A nanobody against a DUF1566 domain-containing protein

The target, from Hyphomicrobiales: MRSSILSTLFLSFLLPVSAHAACITPDGAGFVLQGDEATSREHGLTWKRCAIGMEWDAGAQTCSGAARDLGLNEAIDYAGTKGGGWRVPTGQELETLILDTCEGPKIDSVAFPNIAATDFGDGALFWTSSEAMPDMFYFFDFTNGFFDMHSQGFHLSVLLVKDSARR

The starting nanobody: QVKLQESGGGLVQPGESLTLSCAVSVRDFSKSTLGWYRQAPGKQREMVASIYSDGSTRYLDSVKGRFTVSRDNTKNTVKLQMNSLKPEDTAIYYCNALEIEDGDFKPYWGQGTQVTVSS

Computed backbone of the complex, before any changes:
């Protein structure tokens, strides 16, 4: 007669709830970086790494110059003339770039160098094509990672996006 | 239920002050972007001030230094202190709350409160 009652003591470890979510040091790991383009590993999107008006400097591996802030209709027209499927991102698409960084702008600065590093409020506000109400559209502020809305004639920066190529 | 209710509008003389208040009932007030917008007759609605969940603010250039936006996360209120009022500040002032829910952007508006600065 073998009756071994194994009383399994379930020790419930109360894991301490961290008061802080770990902030992120940008490393570009969410992207495949090829020249002036960053392809998201997760979201099926390919981005220009430089805001409209800046130029990719392959030697320095950064964006040079200053962003050219545009009204939203001007930005849409610019993207159209560029061809190749480039467009102003939707709010949902641009939100995927928001990163809770430990320092600097709330974006992966390895993938998107020189965003708002020099011009708080002027170079940190980025258009989306998502409409909040007639003539008013959402934008993101990479200074803090929050979104807001503005009239479409106001001049903001733009990162262009396209759907990634299949495979 | 989402509700925004403005108060504190009225008729004032140039140079006087008003405080607008908005009681905000939204899903997560402490995470919401809050703001004040205004619309004068025959004009489009424009942003006046925004205040974010971390307490940082953004202002229309023509009101910087005269207007101050603030939020109270315990009372679920947002206020706009308007000093040195000018006739061009005459408008209906709207409280706004912005939320993101499952990637969906949701703007909520109050009914508005009239501010009139006599000339």
């Amino acid at each position: 007669m073998r009756s071994s009652i194994l009383s399994t003591l379930f020790l419930s470890f109360l894991l301490p709830v961290s008061a802080h979510a770990a902030c992120i040091t940008p490393d570009g790991a969410g992207f495949v970086l090829q020249g002036d383009e960053a392809t998201s590993r997760e979201h099926g999107l390919t981005w220009k790494r430089c805001a409209i008006g800046m130029e990719w400097d392959a030697g320095a591996q950064t964006c040079s110059g200053a962003a050219r802030d545009l009204g939203l209709n001007e930005a849409i027209d610019y993207a159209g003339t560029k061809g190749g499927g480039w467009r102003v991102p939707t709010g949902q698409e641009l939100e995927t770039l928001i990163l809770d960084t430990c320092e600097g702008p709330k974006i992966d600065s390895v993938a998107f160098p020189n965003i708002a590093a020099t011009d708080f409020g002027d170079g940190a506000l980025f258009w989306t094509s998502s409409e909040a109400m007639p003539d008013m559209f959402y934008f993101f502020d990479f200074t803090n990672g929050f979104f807001d809305m503005h009239s479409q004639g106001f001049h903001l920066s733009v990162l262009l996006v396209k759907d990634s190529a299949r495979r | 239920q989402v509700k925004l209710q403005e108060s504190g509008g009225g008729l004032v003389q140039p140079g006087e002050s008003l405080t607008l208040s908005c009681a905000v009932s939204v899903r997560d007030f402490s995470k919401s972007t809050l703001g004040w917008y205004r619309q004068a007759p025959g004009k489009q609605r424009e942003m006046v001030a925004s205040i974010y969940s971390d307490g940082s603010t953004r202002y229309l250039d023509s009101v910087k230094g005269r207007f101050t936006v603030s939020r109270d996360n315990t009372k679920n209120t947002v206020k706009l202190q308007m000093n040195s009022l000018k006739p061009e500040d005459t408008a209906i002032y709207y409280c706004n709350a912005l939320e993101i829910e499952d990637g969906d952007f949701k703007p909520y508006w109050g009914q508005g409160t009239q501010v009139t600065v006599s000339s």

The site lies mainly on target strands carrying Y138, F146, F147, D148 and M149, with Q92 in a nearby helix. CDR2 meets target F146 and D148, while CDR3 and the framework cover neighbouring hydrophobic side chains. Numbering is sequential along each chain, and residues are the nanobody's unless labelled as the target's. All structures and effects on binding come from computation, not measurement. Each mutant is built on and compared with the template, the best design so far.

1. D54N, in CDR2, is predicted to be harmless. Aspartate and asparagine both rest against target F146, so the charge seems to matter little here. The starting design remains the template.

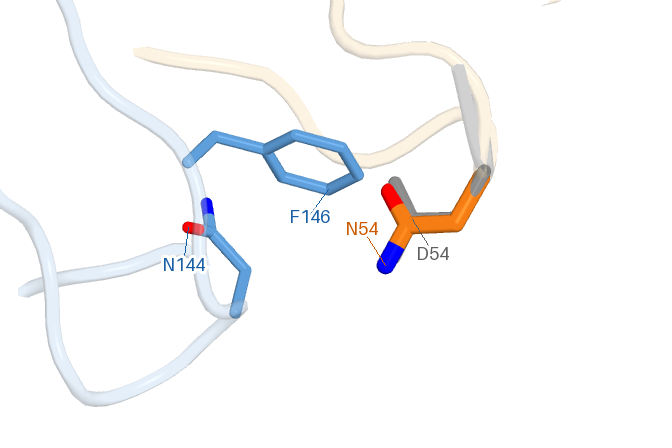
D54N near target N144 and F146, with the old side chain gray, the new one orange and target residues blue. Only one of the repeated predictions is pictured each time, with dashes for its possible hydrogen bonds; some don't hold up in repeat predictions, and the text doesn't count them.

2. Combining D54N with I100R, in CDR3, is predicted to be helpful. The isoleucine lay against target F147, whereas the long, positive arginine forms a salt bridge with target E95. Y52 and S56 also pick up target N144. Since D54N alone made no difference, I100R probably supplies the gain. Both mutations enter the template.

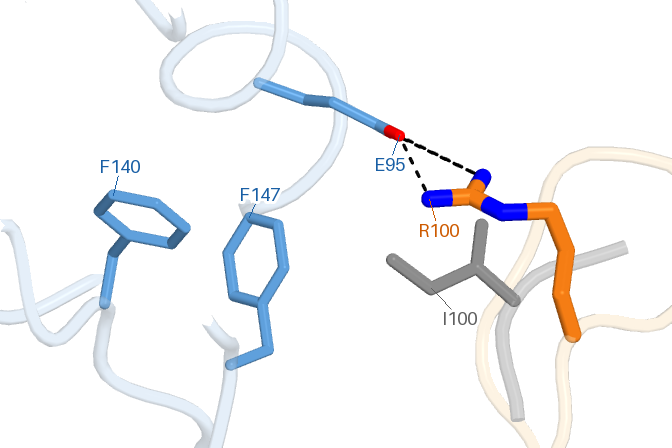
I100R with target E95, F140 and F147.

3. E99L, in CDR3, is also predicted to help. Neither side chain holds a steady contact with the target, but hydrogen bonds appear elsewhere: Q44 to the target G153 backbone, R58 to the target T118 backbone, and the T57 backbone to target N144, which S56 stops bonding. The effect is presumably indirect, perhaps through loop shape or the removal of negative charge. L99 joins the template.

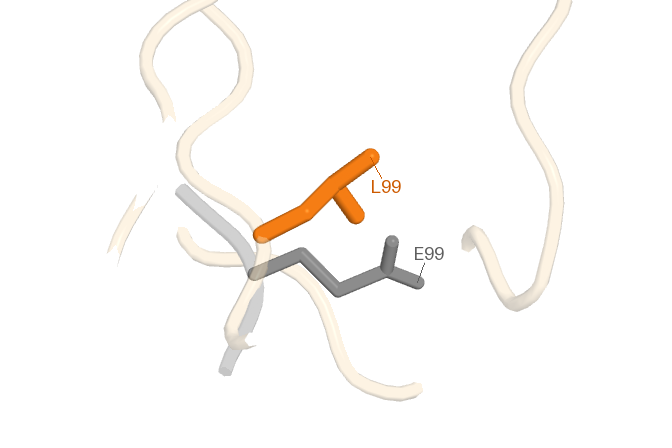
E99L, with no target residue close enough to draw.

4. The CDR3 pair D102N and K106L is predicted to be harmful. Position 102 stays clear of the target, and either residue at 106 only grazes target Y138. Hydrogen bonds from Q44, R45 and T57 disappear, but the local contacts do not explain why. The template stands.

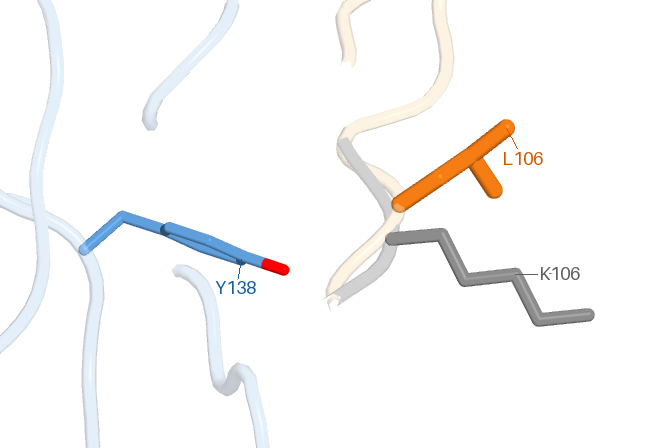
K106L beside target Y138.

5. R100K is predicted to harm binding. Lysine keeps the salt bridge to target E95, yet Q44 and R58 lose hydrogen bonds to the target backbone. Positive charge alone appears insufficient; arginine's longer reach and broad guanidinium group may seat the nanobody better. R100 stays.

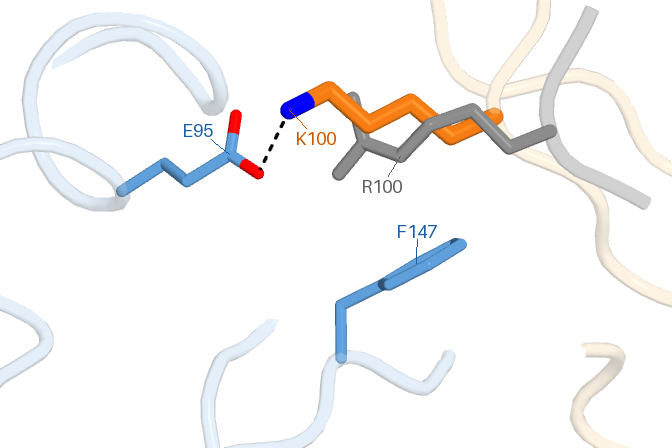
R100K with target E95 and F147.

6. A harmful effect is predicted for S32V, in CDR1. Neither residue engages the target steadily, although Q44, R45 and T57 again lose hydrogen bonds. The branched valine might disturb the loop, but the contacts give no direct explanation. Serine is kept.

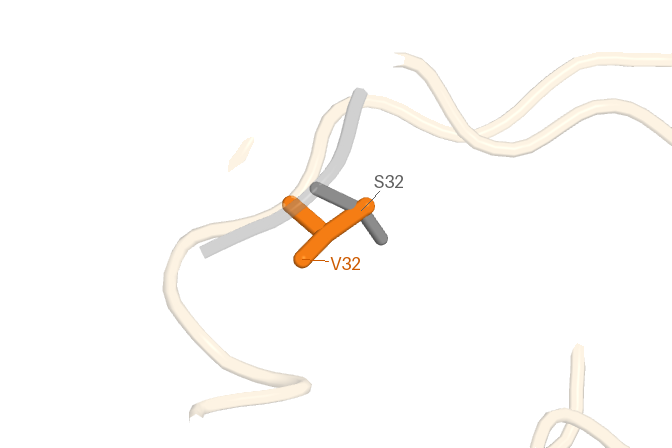
S32V, with no target residue within drawing range.

7. S56A, in CDR2, together with K106L is predicted to be harmless. Alanine gives up most of serine's contact with target N144, and position 106 still just brushes target Y138. Y52 gains a hydrogen bond to target D141, possibly offsetting those lost by Q44 and R45. With no net gain, neither mutation is adopted.

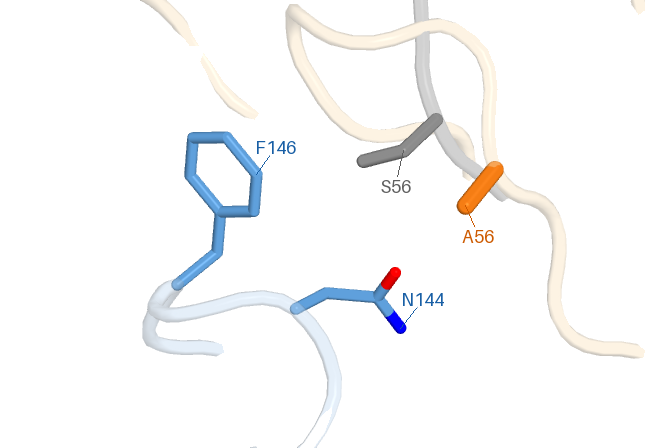
S56A near target N144 and F146.

8. Pairing S32V with S56A is predicted to be harmful. V32 remains away from the target, while A56 lies against target F120 instead of target N144. S32V was already unfavourable alone, so this mutant cannot establish a cost for the alanine. Both are discarded.

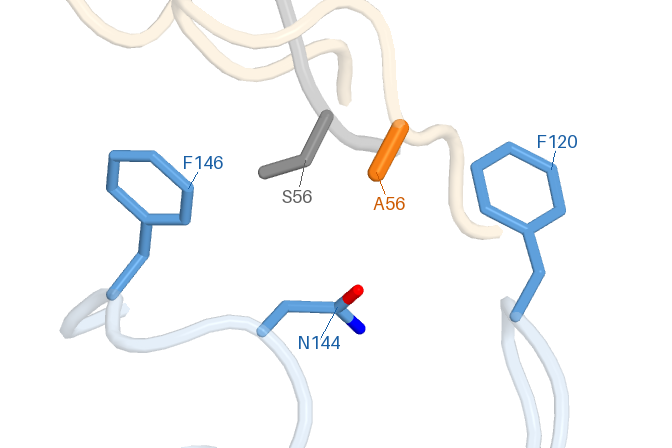
S56A with target F120, N144 and F146.

9. Y52S, in CDR2, with N96S, in CDR3, is predicted to be very harmful. The tyrosine spans target N144, F146 and D148 and hydrogen-bonds to the last; serine reaches only target F146. At 96, the shorter side chain nearly loses target M149. A new salt bridge from R58 to target D148 does not make up the loss. Both mutations plausibly leave gaps, though their shares are unknown, and neither is kept.

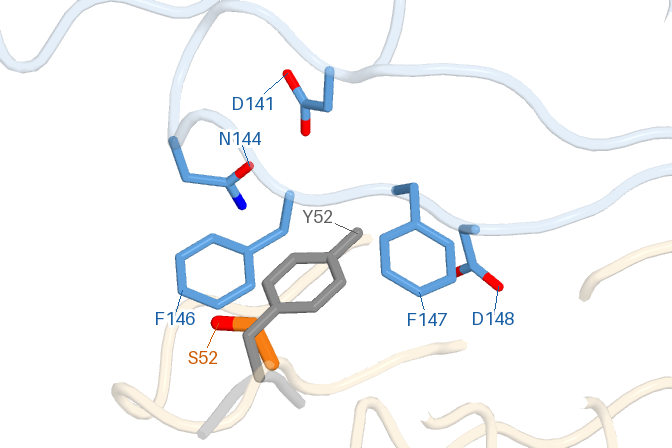
Y52S with target D141, N144, F146, F147 and D148.

10. On its own, S56A is predicted to be harmful. Contact with target N144 fades, and Q44 and R45 lose their hydrogen bonds. The serine hydroxyl may suit this polar neighbour, although mutant 7 shows that the cost depends on context. S56 remains.

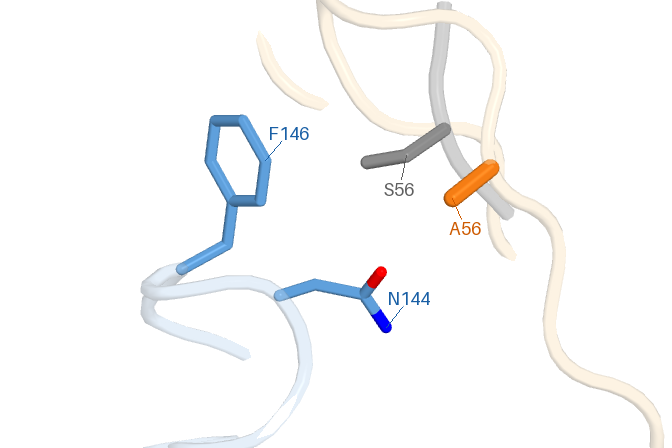
S56A beside target N144 and F146.

11. For N54R with S56I, the prediction is severe harm. The template's small polar residues sit against target F146 and N144, respectively, whereas the mutant cannot be placed on the target with confidence. Added bulk may crowd CDR2, but either mutation could be responsible. The template is unchanged.

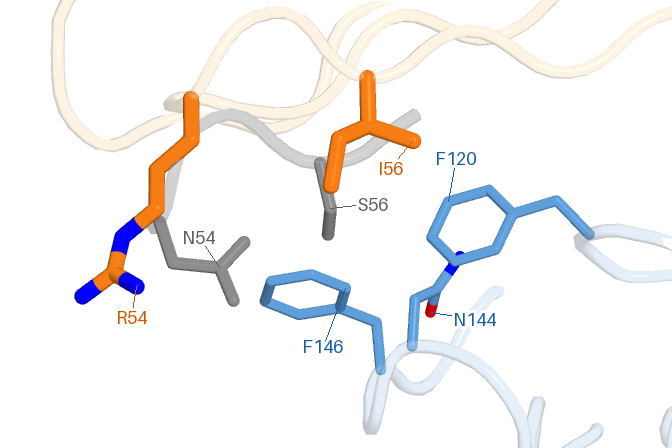
N54R and S56I with target F120, N144 and F146.

12. L98F, in CDR3, is predicted to be very harmful. Phenylalanine keeps leucine's contact with target Y138 and extends to target D148. The rigid ring may be too large here, or may crowd the carboxylate that Y37, S50 and Y52 hydrogen-bond to. More contact need not mean a better fit, and leucine stays.

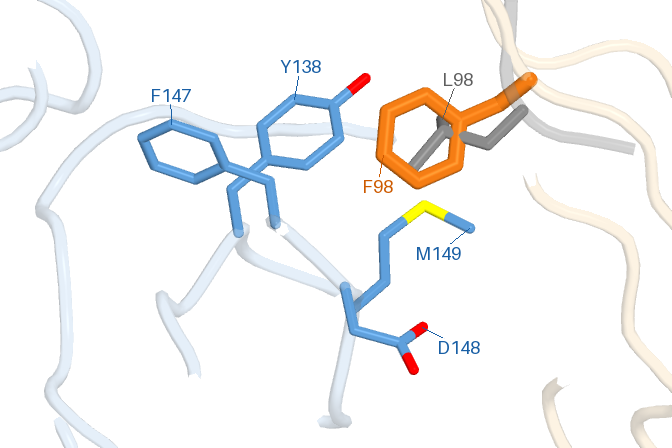
L98F among target Y138, F147, D148 and M149.

13. Alone, D102N is predicted to be harmless. Neither residue makes steady contact, and only the packing of K64 on target F120 is lost. This suggests that the harm in mutant 4 came from K106L or the combination, although K106L was tolerated in mutant 7. The template keeps D102.

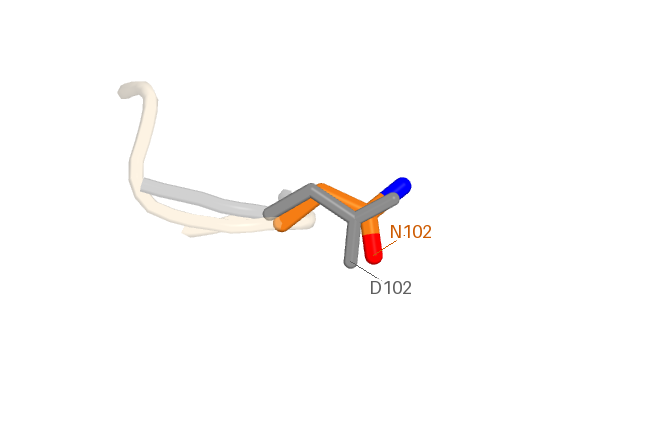
D102N, with no target residue near enough to show.

14. Considerable harm is predicted for S53L, in CDR2. Serine only skims target F146, and leucine packs against it, but neighbouring Y52 loses target N144 while Q44 and R45 lose hydrogen bonds. The larger side chain may push the loop out of position. It is not retained.

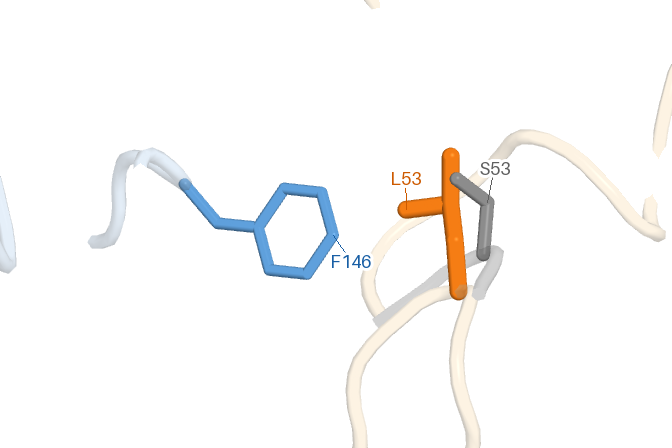
S53L beside target F146.

15. R58P, in CDR2, combined with L98F is predicted to be very harmful. Arginine forms a salt bridge with target D141, packs on target L125, and hydrogen-bonds to target T143 and the backbone of target T118 and D119. Proline can donate no hydrogen bonds and scarcely reaches the target. F98 touches target Y138, D148 and M149. Because L98F was very harmful alone, the cost of proline cannot be separated. Both are dropped.

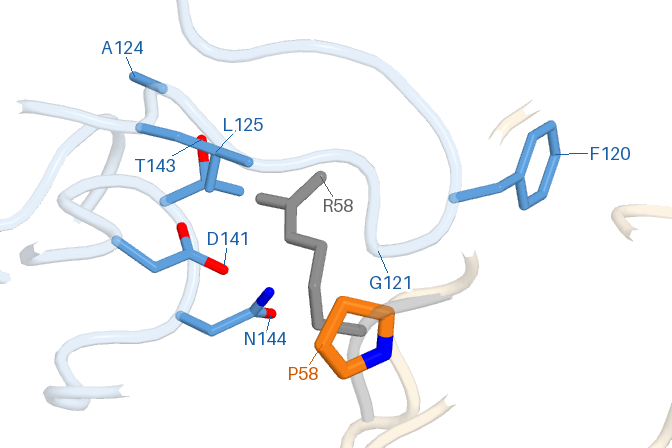
R58P with target residues including L125, D141, T143 and N144.

16. Y52R with D104G, in CDR3, is predicted to harm binding greatly. No reliable binding arrangement emerges. The mutations remove the ring lying against target F146, its hydrogen bond to target D148, and the aspartate's hydrogen bond to target Q92. Glycine may also loosen CDR3, so the blame cannot be assigned. The template stands.

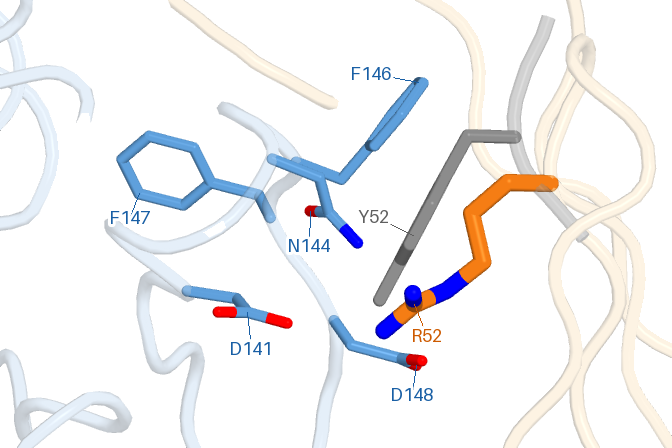
Y52R with target D141, N144, F146, F147 and D148.

17. F105T, in CDR3, is predicted to be harmful. Threonine preserves the backbone hydrogen bond and packing with target Y138 but loses target F147. A large aromatic ring seems better able to span both residues, so F105 stays.

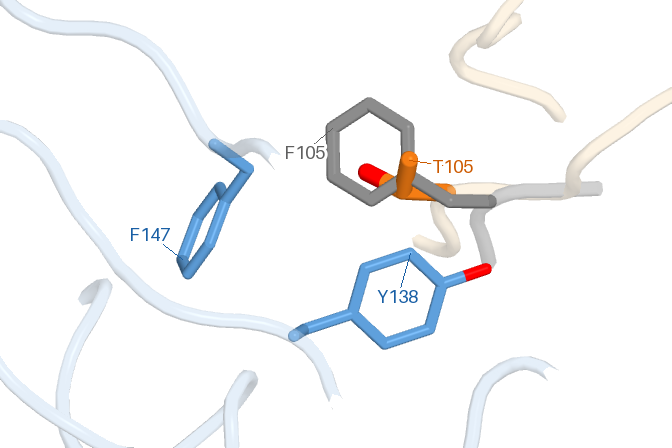
F105T with target Y138 and F147.

The best design overall is mutant 3, which carries D54N, E99L and I100R. It is predicted to bind far better than the start, with a confidently modelled interface.

Its sequence: QVKLQESGGGLVQPGESLTLSCAVSVRDFSKSTLGWYRQAPGKQREMVASIYSNGSTRYLDSVKGRFTVSRDNTKNTVKLQMNSLKPEDTAIYYCNALLREDGDFKPYWGQGTQVTVSS

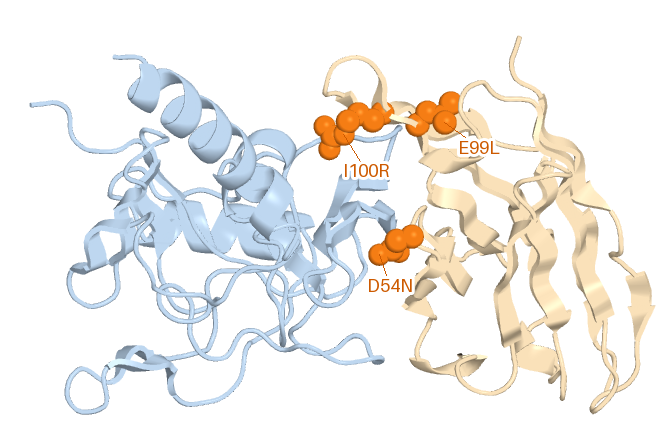
The final complex, with the target pale blue, the nanobody pale orange and side chains that differ from the start as orange spheres.

For this target, the predictions favor a hydrophobic core with well-placed polar partners. In CDR3, they favor arginine at 100 for target E95, phenylalanine at 105 across target Y138 and F147, and leucine at 98 against target Y138. Leucine is preferred to glutamate at 99, apparently indirectly. In CDR2, Y52 covers target F146 and bonds to target D148, R58 pairs with target D141, and small polar residues suit 53, 54 and 56. The support for Y52 and R58, as for N96 on target M149 and D104 on target Q92, comes from contacts and double mutants only. Y37 and S50 also bond to target D148, and Y37 and W109 cover target M136 and M149, though these positions were never varied.

The predictions argue against added bulk at 53 or 98, enlarging 54 and 56 together, valine at 32, lysine at 100, and replacing the ring at 105 with a small polar side chain.